Q: The target is holo-[acyl-carrier-protein] synthase from Campylobacterota, with this sequence: MVGIDITSIERIDRIFRQYGMDFLEHFLSAQEIKILESKNLNVASMAGFWAAKEACSKALGVGIGKDLSFLDIIISYTPKKAPLITLTQHKLEKFHINNLALSISHDGGFAIAIVIASFV

The starting design is a minibinder of 65 residues: MSKSLLNSLIKLAGKQLMKSNLSLEEFFNKFVEAFADIYPMTEEEKEVVMKALEEVDKEKKELNQ

Modelled complex:
Amino acid sequence: MVGIDITSIERIDRIFRQYGMDFLEHFLSAQEIKILESKNLNVASMAGFWAAKEACSKALGVGIGKDLSFLDIIISYTPKKAPLITLTQHKLEKFHINNLALSISHDGGFAIAIVIASFV
Amino acid sequence: MSKSLLNSLIKLAGKQLMKSNLSLEEFFNKFVEAFADIYPMTEEEKEVVMKALEEVDKEKKELNQ
Repeated sequence: MVGIDITSIERIDRIFRQYGMDFLEHFLSAQEIKILESKNLNVASMAGFWAAKEACSKALGVGIGKDLSFLDIIISYTPKKAPLITLTQHKLEKFHINNLALSISHDGGFAIAIVIASFV
Repeated sequence: MSKSLLNSLIKLAGKQLMKSNLSLEEFFNKFVEAFADIYPMTEEEKEVVMKALEEVDKEKKELNQ
């Protein structure tokens, strides 16, 4: 299953300027916020995380809501700075996930994410 | 869509096809379907994407022989 999302960096910038850390805590774990802090709270990276989680929810055939929250979706990076995506263990089992593959780009004022899900 | 955005999408789609167990046809169809919720691509845009993905698929098959 393939999920795609495109998120305006300017729109994320406006929301972050208005709500600050409350915005980030809405859709990111403390560990993910630490990753953003290591990037000097780069708004393009914030938009990338948002797009990645939205694309993931689409790849699972659901939206963010009752069955899948933003905090159920976990973004990390390899030592070579390649993005990784997974779910909490409970959600991996619930959705029968074999593998999740994430790609993110920031270009032309947008963050773009593609997630491919394979199922057991 | 803008040329810059289309080029970025092509680059990301190619990366995902390279990692994927999906055939070129399966991947392309799922990609177009998933993207239609955001922006329905023109036939010209689809052709550009398919041509780019064909080159990636050829490279992928050569690496897997």

Where do the two meet?

A: Two binder helices lie across a set of target strands. Helix 1 reaches the target's I6, I112 and I114, along with the more polar stretch around S103, S105 and D107. Helix 2 covers a hydrophobic surface that includes the target's V2, I4, I6, I114 and I116. All structures and outcomes here are computed predictions, with no experimental check.

Q: What does Q16S do in the binder's first helix?

A: It is predicted to boost binding greatly. Q16 hydrogen-bonds to the backbone of the target's A101 and I114 and rests against A101, S103, I114 and I116. Serine keeps only the packing against I114, and binder L5 loses touch with target I112. Lost contacts do not explain a gain, though the glutamine may be too bulky for the helix to settle comfortably. This mutant becomes the reference, the design on which further mutations are made and judged.

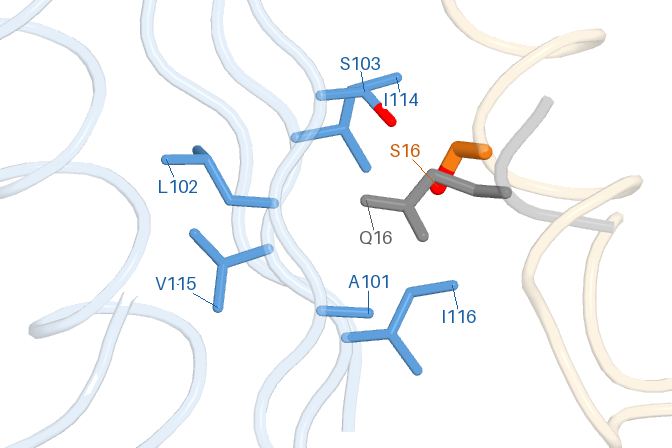
Q16S beside target A101, L102, S103 and I114 to I116, with the old side chain gray, the new one orange and target residues blue. Only one of the repeated predictions is pictured each time, with dashes for its possible hydrogen bonds; the description keeps to bonds found in a majority of the models.

Q: And K30R, in helix 2?

A: The swap is predicted to be tolerated, with no clear gain. Arginine lies against the target's V2 just as lysine does, one long, positively charged side chain standing in for another. The reference keeps K30.

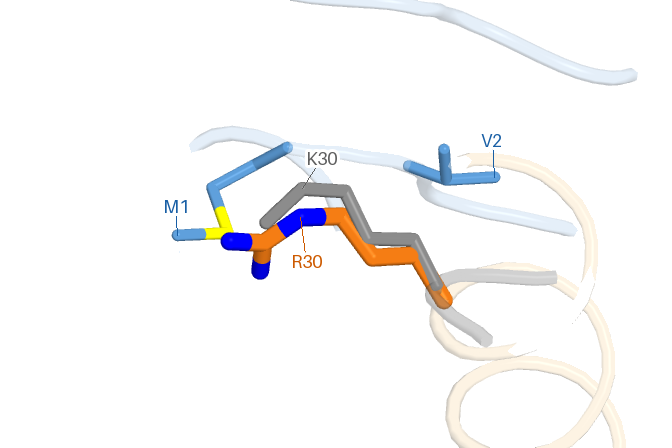
K30R with the target's M1 and V2.

Q: What happens with A34F, a turn further along?

A: This mutant is expected to be a far weaker binder. A34 sits against the target's V2 and I4, whereas with phenylalanine the binder cannot be placed reliably. The likely reason is that the helix runs too close to the strand to admit a ring, however hydrophobic the surroundings. Alanine stays.

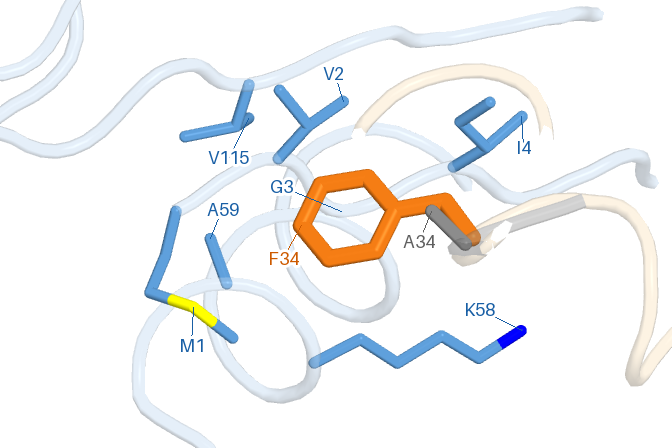
A34F laid onto the reference pose, near target M1 to I4, K58, A59 and V115.

Q: How does K30Q fare?

A: It is predicted to be advantageous. Glutamine still leans on the target's V2 and adds hydrogen bonds to the backbone of M1 and V2. Elsewhere, binder K19 gains a hydrogen bond to target S103. An amide can both donate and accept hydrogen bonds, which may suit this exposed backbone better than lysine or arginine can. K30Q joins Q16S in the reference.

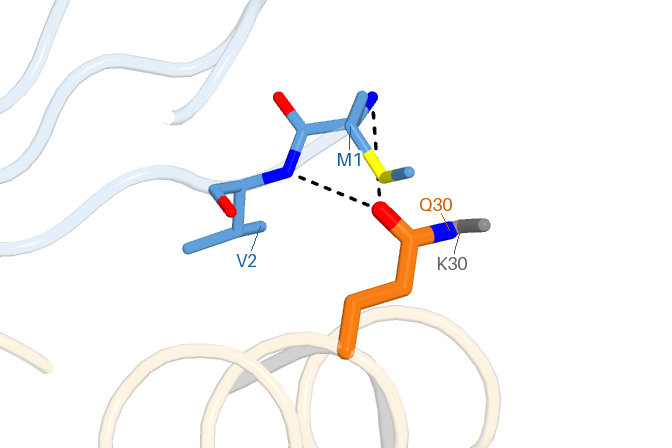
K30Q next to M1 and V2 of the target.

Q: What about L9I, back in helix 1?

A: Predicted binding is essentially unchanged. L9 only grazes the target's I112, while isoleucine meets both I6 and I112. However, binder L5 loses its own contact with I6, so the packing seems to be redistributed with no net benefit. L9 is retained.

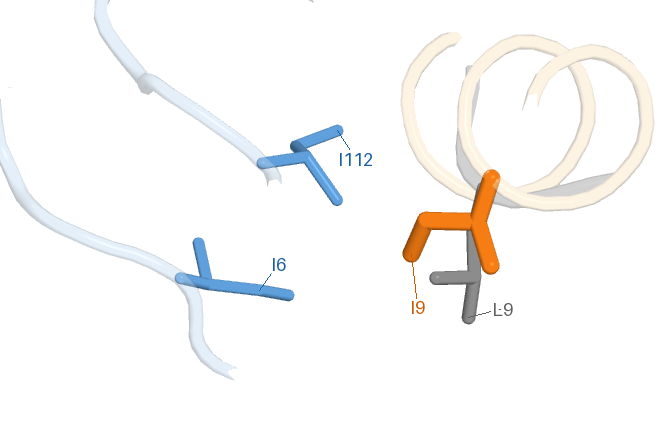
L9I with target residues I6 and I112.

Q: What is the effect of A34S?

A: Serine is predicted to diminish binding. It hydrogen-bonds to the backbone of the target's I4 and touches G3 and I4, but gives up alanine's contact with V2. Burying a hydroxyl means stripping away its water, and the new bond may not repay that cost. The reference keeps A34.

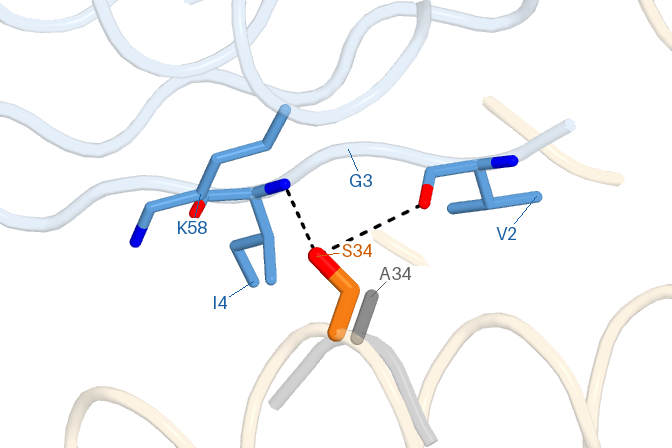
A34S among the target's V2, G3, I4 and K58.

Q: Suppose helix 1 carries K19W?

A: A weaker binder is expected. K19 hydrogen-bonds to the target's S103 and the backbone of L102, while tryptophan finds no lasting contact. Binder L22 comes to rest on target I116, but that apparently cannot make up for the missing polar links. The mutation is left behind.

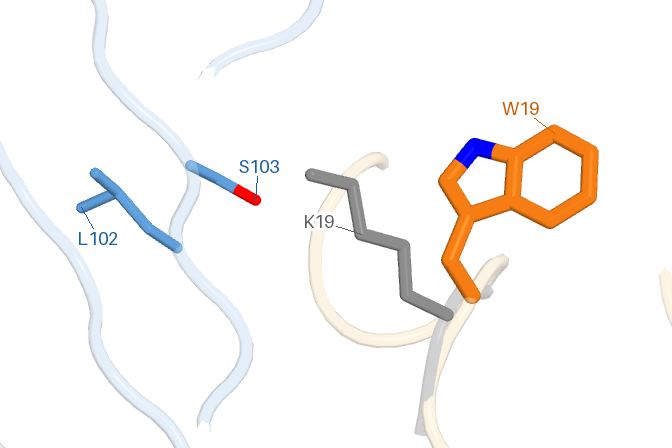
K19W alongside target L102 and S103.

Q: How does the binder respond to L12Y?

A: The mutation is predicted to be severely damaging. L12, in helix 1, nestles against two target strands, touching S103, I104 and S105 on one and I112, A113 and I114 on the other. With tyrosine, no dependable binding arrangement emerges. The longer, rigid side chain probably does not fit the space that leucine fills, and L12 stays.

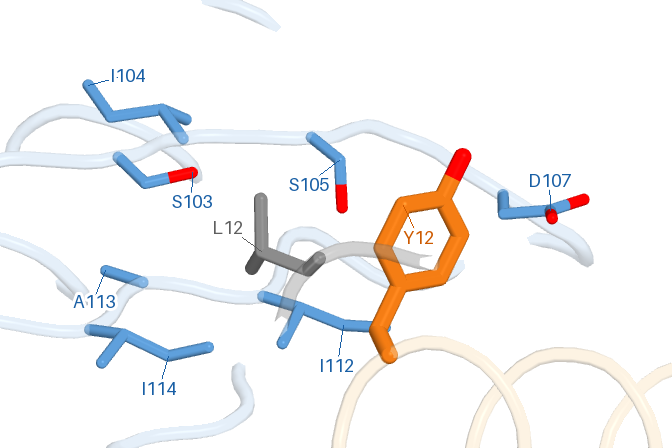
L12Y facing the target's S103 to S105, D107 and I112 to I114.

Q: And F27G, in helix 2?

A: It is predicted to diminish binding sharply. The ring of F27 covers the target's V2 and I116. Glycine makes no consistent contact, and the binder adopts a different pose. The ring may help to position helix 2, and glycine's flexibility could also loosen the helix itself. F27 is kept.

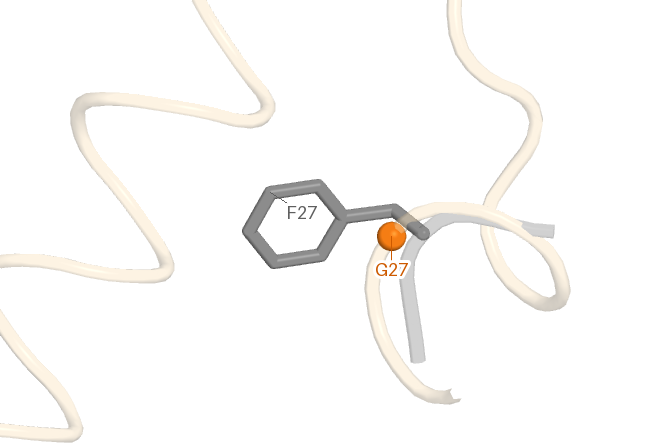
F27G, with the old binder laid onto the new pose and no target residue near enough to draw.

Q: What does F35M do on the same helix?

A: This mutant is expected to be a stronger binder. Methionine touches the target's I4 and I6, as phenylalanine does, so the contacts alone do not explain the gain. A flexible hydrophobic chain may simply fit these branched side chains better than a flat ring. The reference is now Q16S/K30Q/F35M.

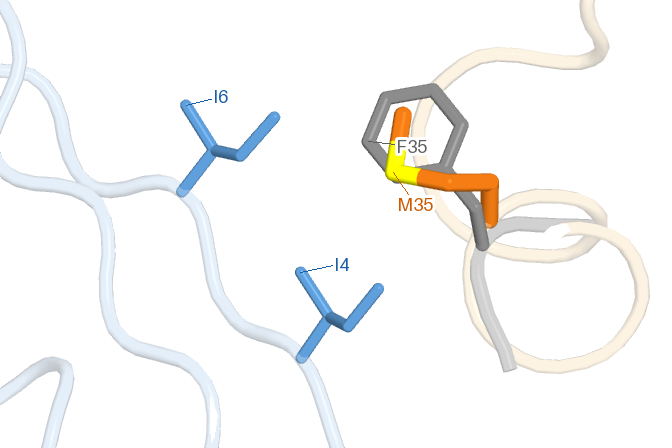
F35M with I4 and I6 of the target.

Q: What about F31M?

A: It is predicted to be tolerated, without improving on the reference. F31, in helix 2, spans the target's I4 and I114, while methionine reaches only I4. Also lost are the hydrogen bond that binder S16 makes to target S103 in the current reference, Q30's bond to the target's M1 backbone, and A34's contact with target V2. Why these losses cost so little is unclear. F31 remains.

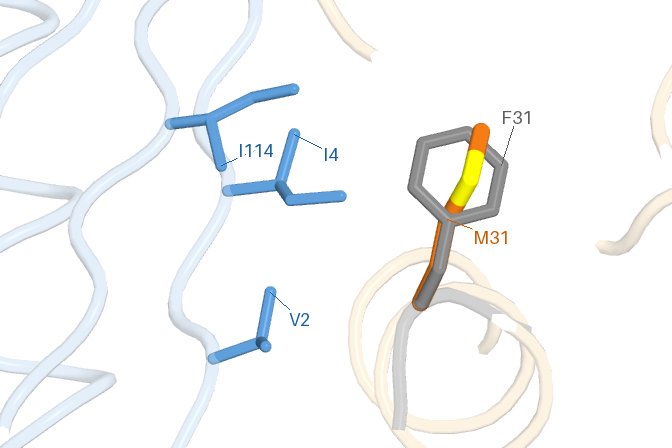
F31M near target V2, I4 and I114.

Q: How does S16Y turn out?

A: Tyrosine here is predicted to be highly damaging. Serine hydrogen-bonds to the target's S103 and sits against I114, but the mutant has no trustworthy placement on the target. Since serine also outperforms glutamine, the simplest reading is that this position has little room. The reference keeps S16.

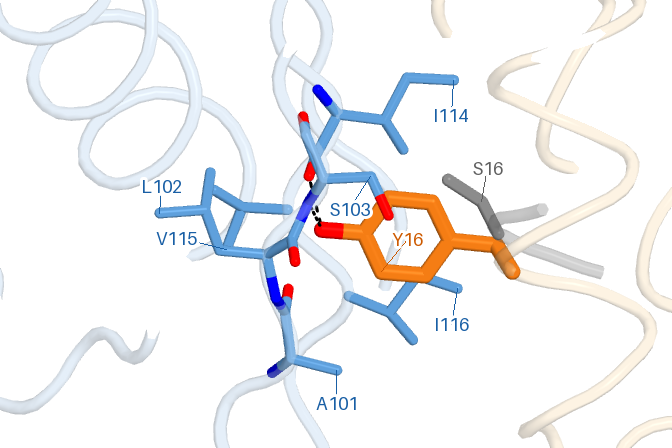
S16Y beside the target's A101 to S103 and I114 to I116.

Q: What comes of K19R?

A: Binding is expected to stay about the same. Arginine reproduces lysine's hydrogen bonds to the target's S103 and L102 backbone. Set beside the tryptophan result, this suggests that the position suits a long, flexible hydrogen-bond donor. K19 stays in place.

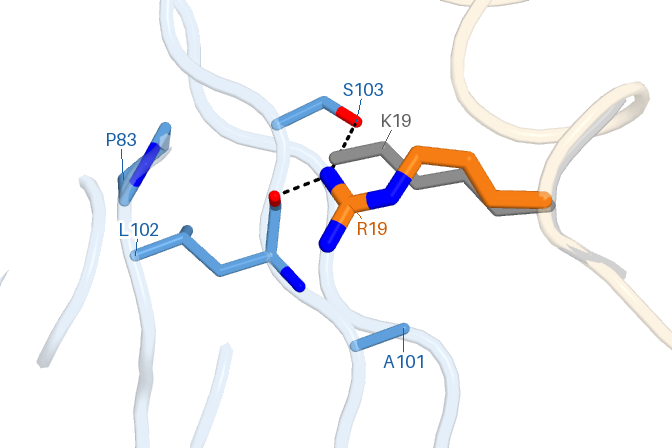
K19R with target P83, A101, L102 and S103.

Q: And I38V, near the end of helix 2?

A: The change is predicted to be roughly neutral. Isoleucine lies across the target's I4, D5 and I6, and the shorter valine touches only I6. Binder L9 also loses contact with target I112, and binder M35 with target I6. This end of the interface appears to have some slack, but the reference retains I38.

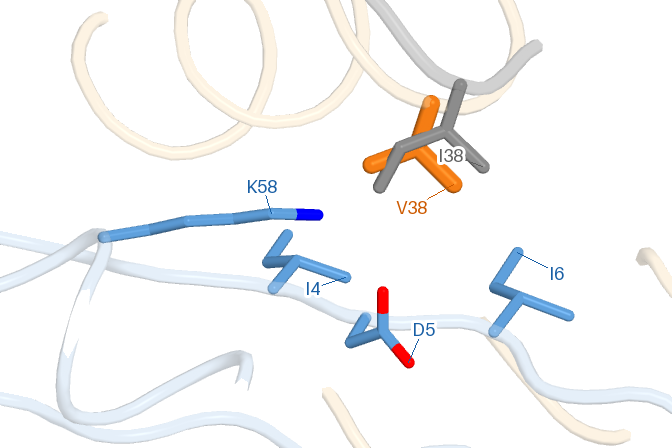
I38V near I4, D5, I6 and K58 of the target.

Q: What does L12Y do now that the reference includes F35M?

A: It is again expected to give a much weaker binder. This time tyrosine has a modelled position, against the target's S103, I104 and S105, but without leucine's contacts to I112, A113 and I114. Binder K19 loses its bond to target S103, while binder F31 and A34 part from target I114 and V2, respectively. The ring seems to disturb the seating of both helices, and it is not adopted.

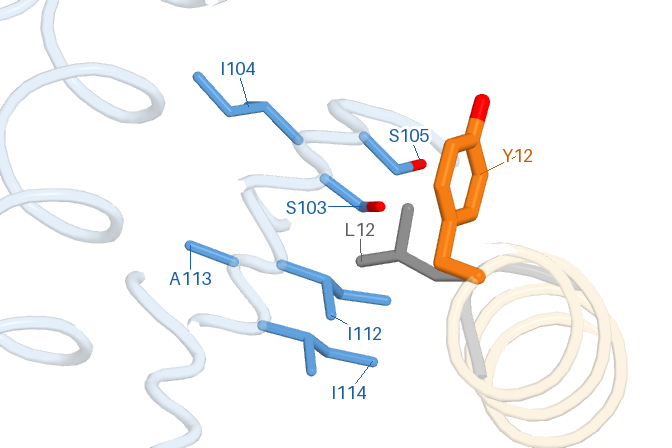
L12Y with the target's S103 to S105 and I112 to I114.

Q: How about L12N?

A: Asparagine is predicted to diminish binding, though less drastically than tyrosine. It hydrogen-bonds to the target's S103 and S105 and to the backbone of S103 and I112, and binder S8 gains a bond to S105. Yet its packing shrinks to S103, S105 and I114, and binder S16 and K19 both lose their bonds to S103. The new polar contacts probably compete with existing ones while sacrificing hydrophobic coverage. Leucine is kept.

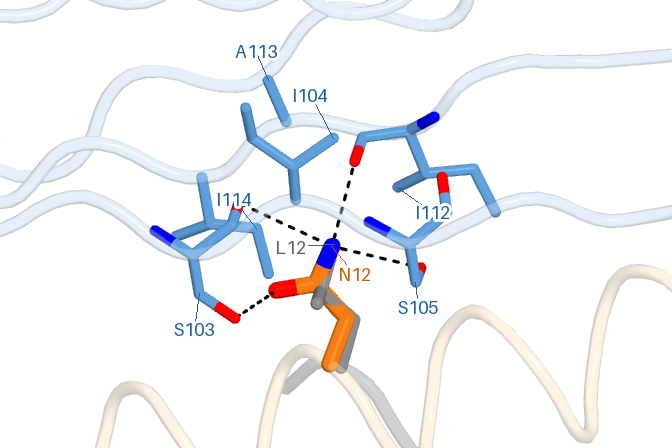
L12N facing target residues S103 to S105 and I112 to I114.

Q: What happens with L22K, in the loop between the helices?

A: It is predicted to be very damaging. L22 only brushes the target's V2 and I116, yet the lysine mutant cannot be positioned with any certainty. Such light contact does not account for so large an effect. Perhaps a charge is unwelcome beside this hydrophobic patch, or the leucine supports the binder's own fold. L22 stays.

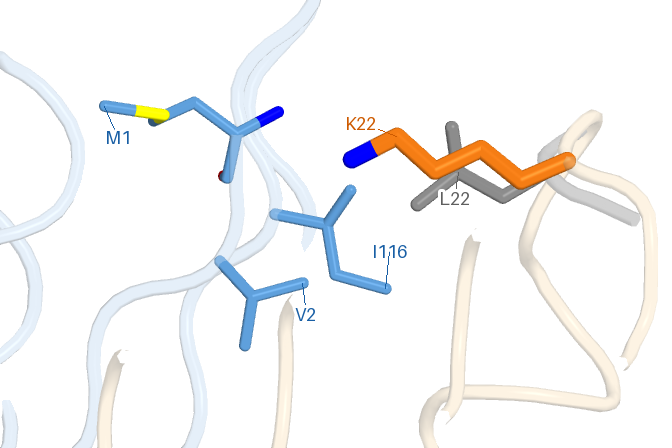
L22K laid onto the reference pose, near the target's M1, V2 and I116.

Q: And S8M, in helix 1?

A: Methionine is predicted to be tolerated, leaving binding much as it is. S8 scarcely reaches the target's D107 and I112, whereas methionine rests against both. The added contact brings no evident benefit, so the reference is unchanged.

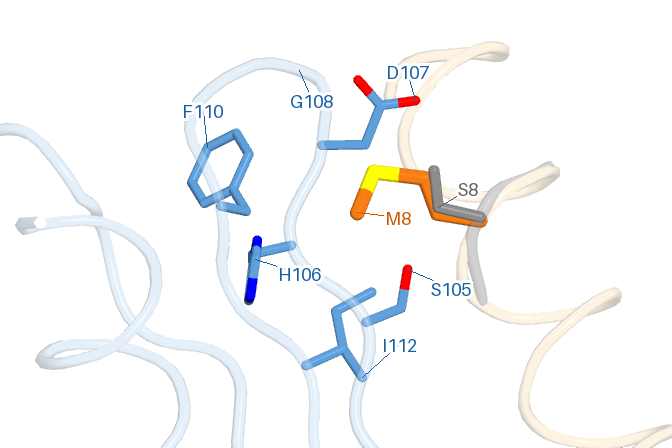
S8M beside target S105 to G108, F110 and I112.

Q: Which design comes out best overall?

A: Q16S/K30Q/F35M, which is expected to be a far stronger binder than the starting design and has a confidently predicted interface. Its sequence is: MSKSLLNSLIKLAGKSLMKSNLSLEEFFNQFVEAMADIYPMTEEEKEVVMKALEEVDKEKKELNQ

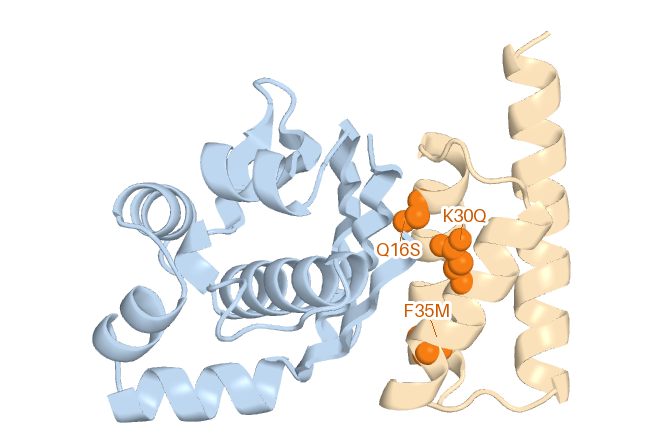
The whole final complex, with the target pale blue, the binder pale orange and side chains that differ from the start as orange spheres.

Q: So what does this target want from a binder?

A: The predictions favor hydrophobic side chains sized to lie closely against its strands. On helix 1, that means leucine at 12, bridging the target's S103 to S105 and I112 to I114. On helix 2, it means phenylalanine at 27 over the target's V2 and I116, a small alanine at 34 against V2 and I4, and methionine at 35 on I4 and I6. Leucine is also preferred to lysine at loop position 22.

Around this core, they favor a few well-placed polar residues: a small serine at 16 near the target's S103, lysine or arginine at 19 to reach L102 and S103, and glutamine at 30 for the backbone of M1 and V2. Binder positions 8, 9, 31 and 38 look more forgiving, at least toward the hydrophobic replacements tried.

They argue against aromatic bulk at 12, 16, 19 or 34, against removing the side chain at 27, and against trading hydrophobic packing for hydrogen bonds at 12 or 34. On this surface, predicted binding seems to depend more on how well a side chain fits than on how many contacts it adds.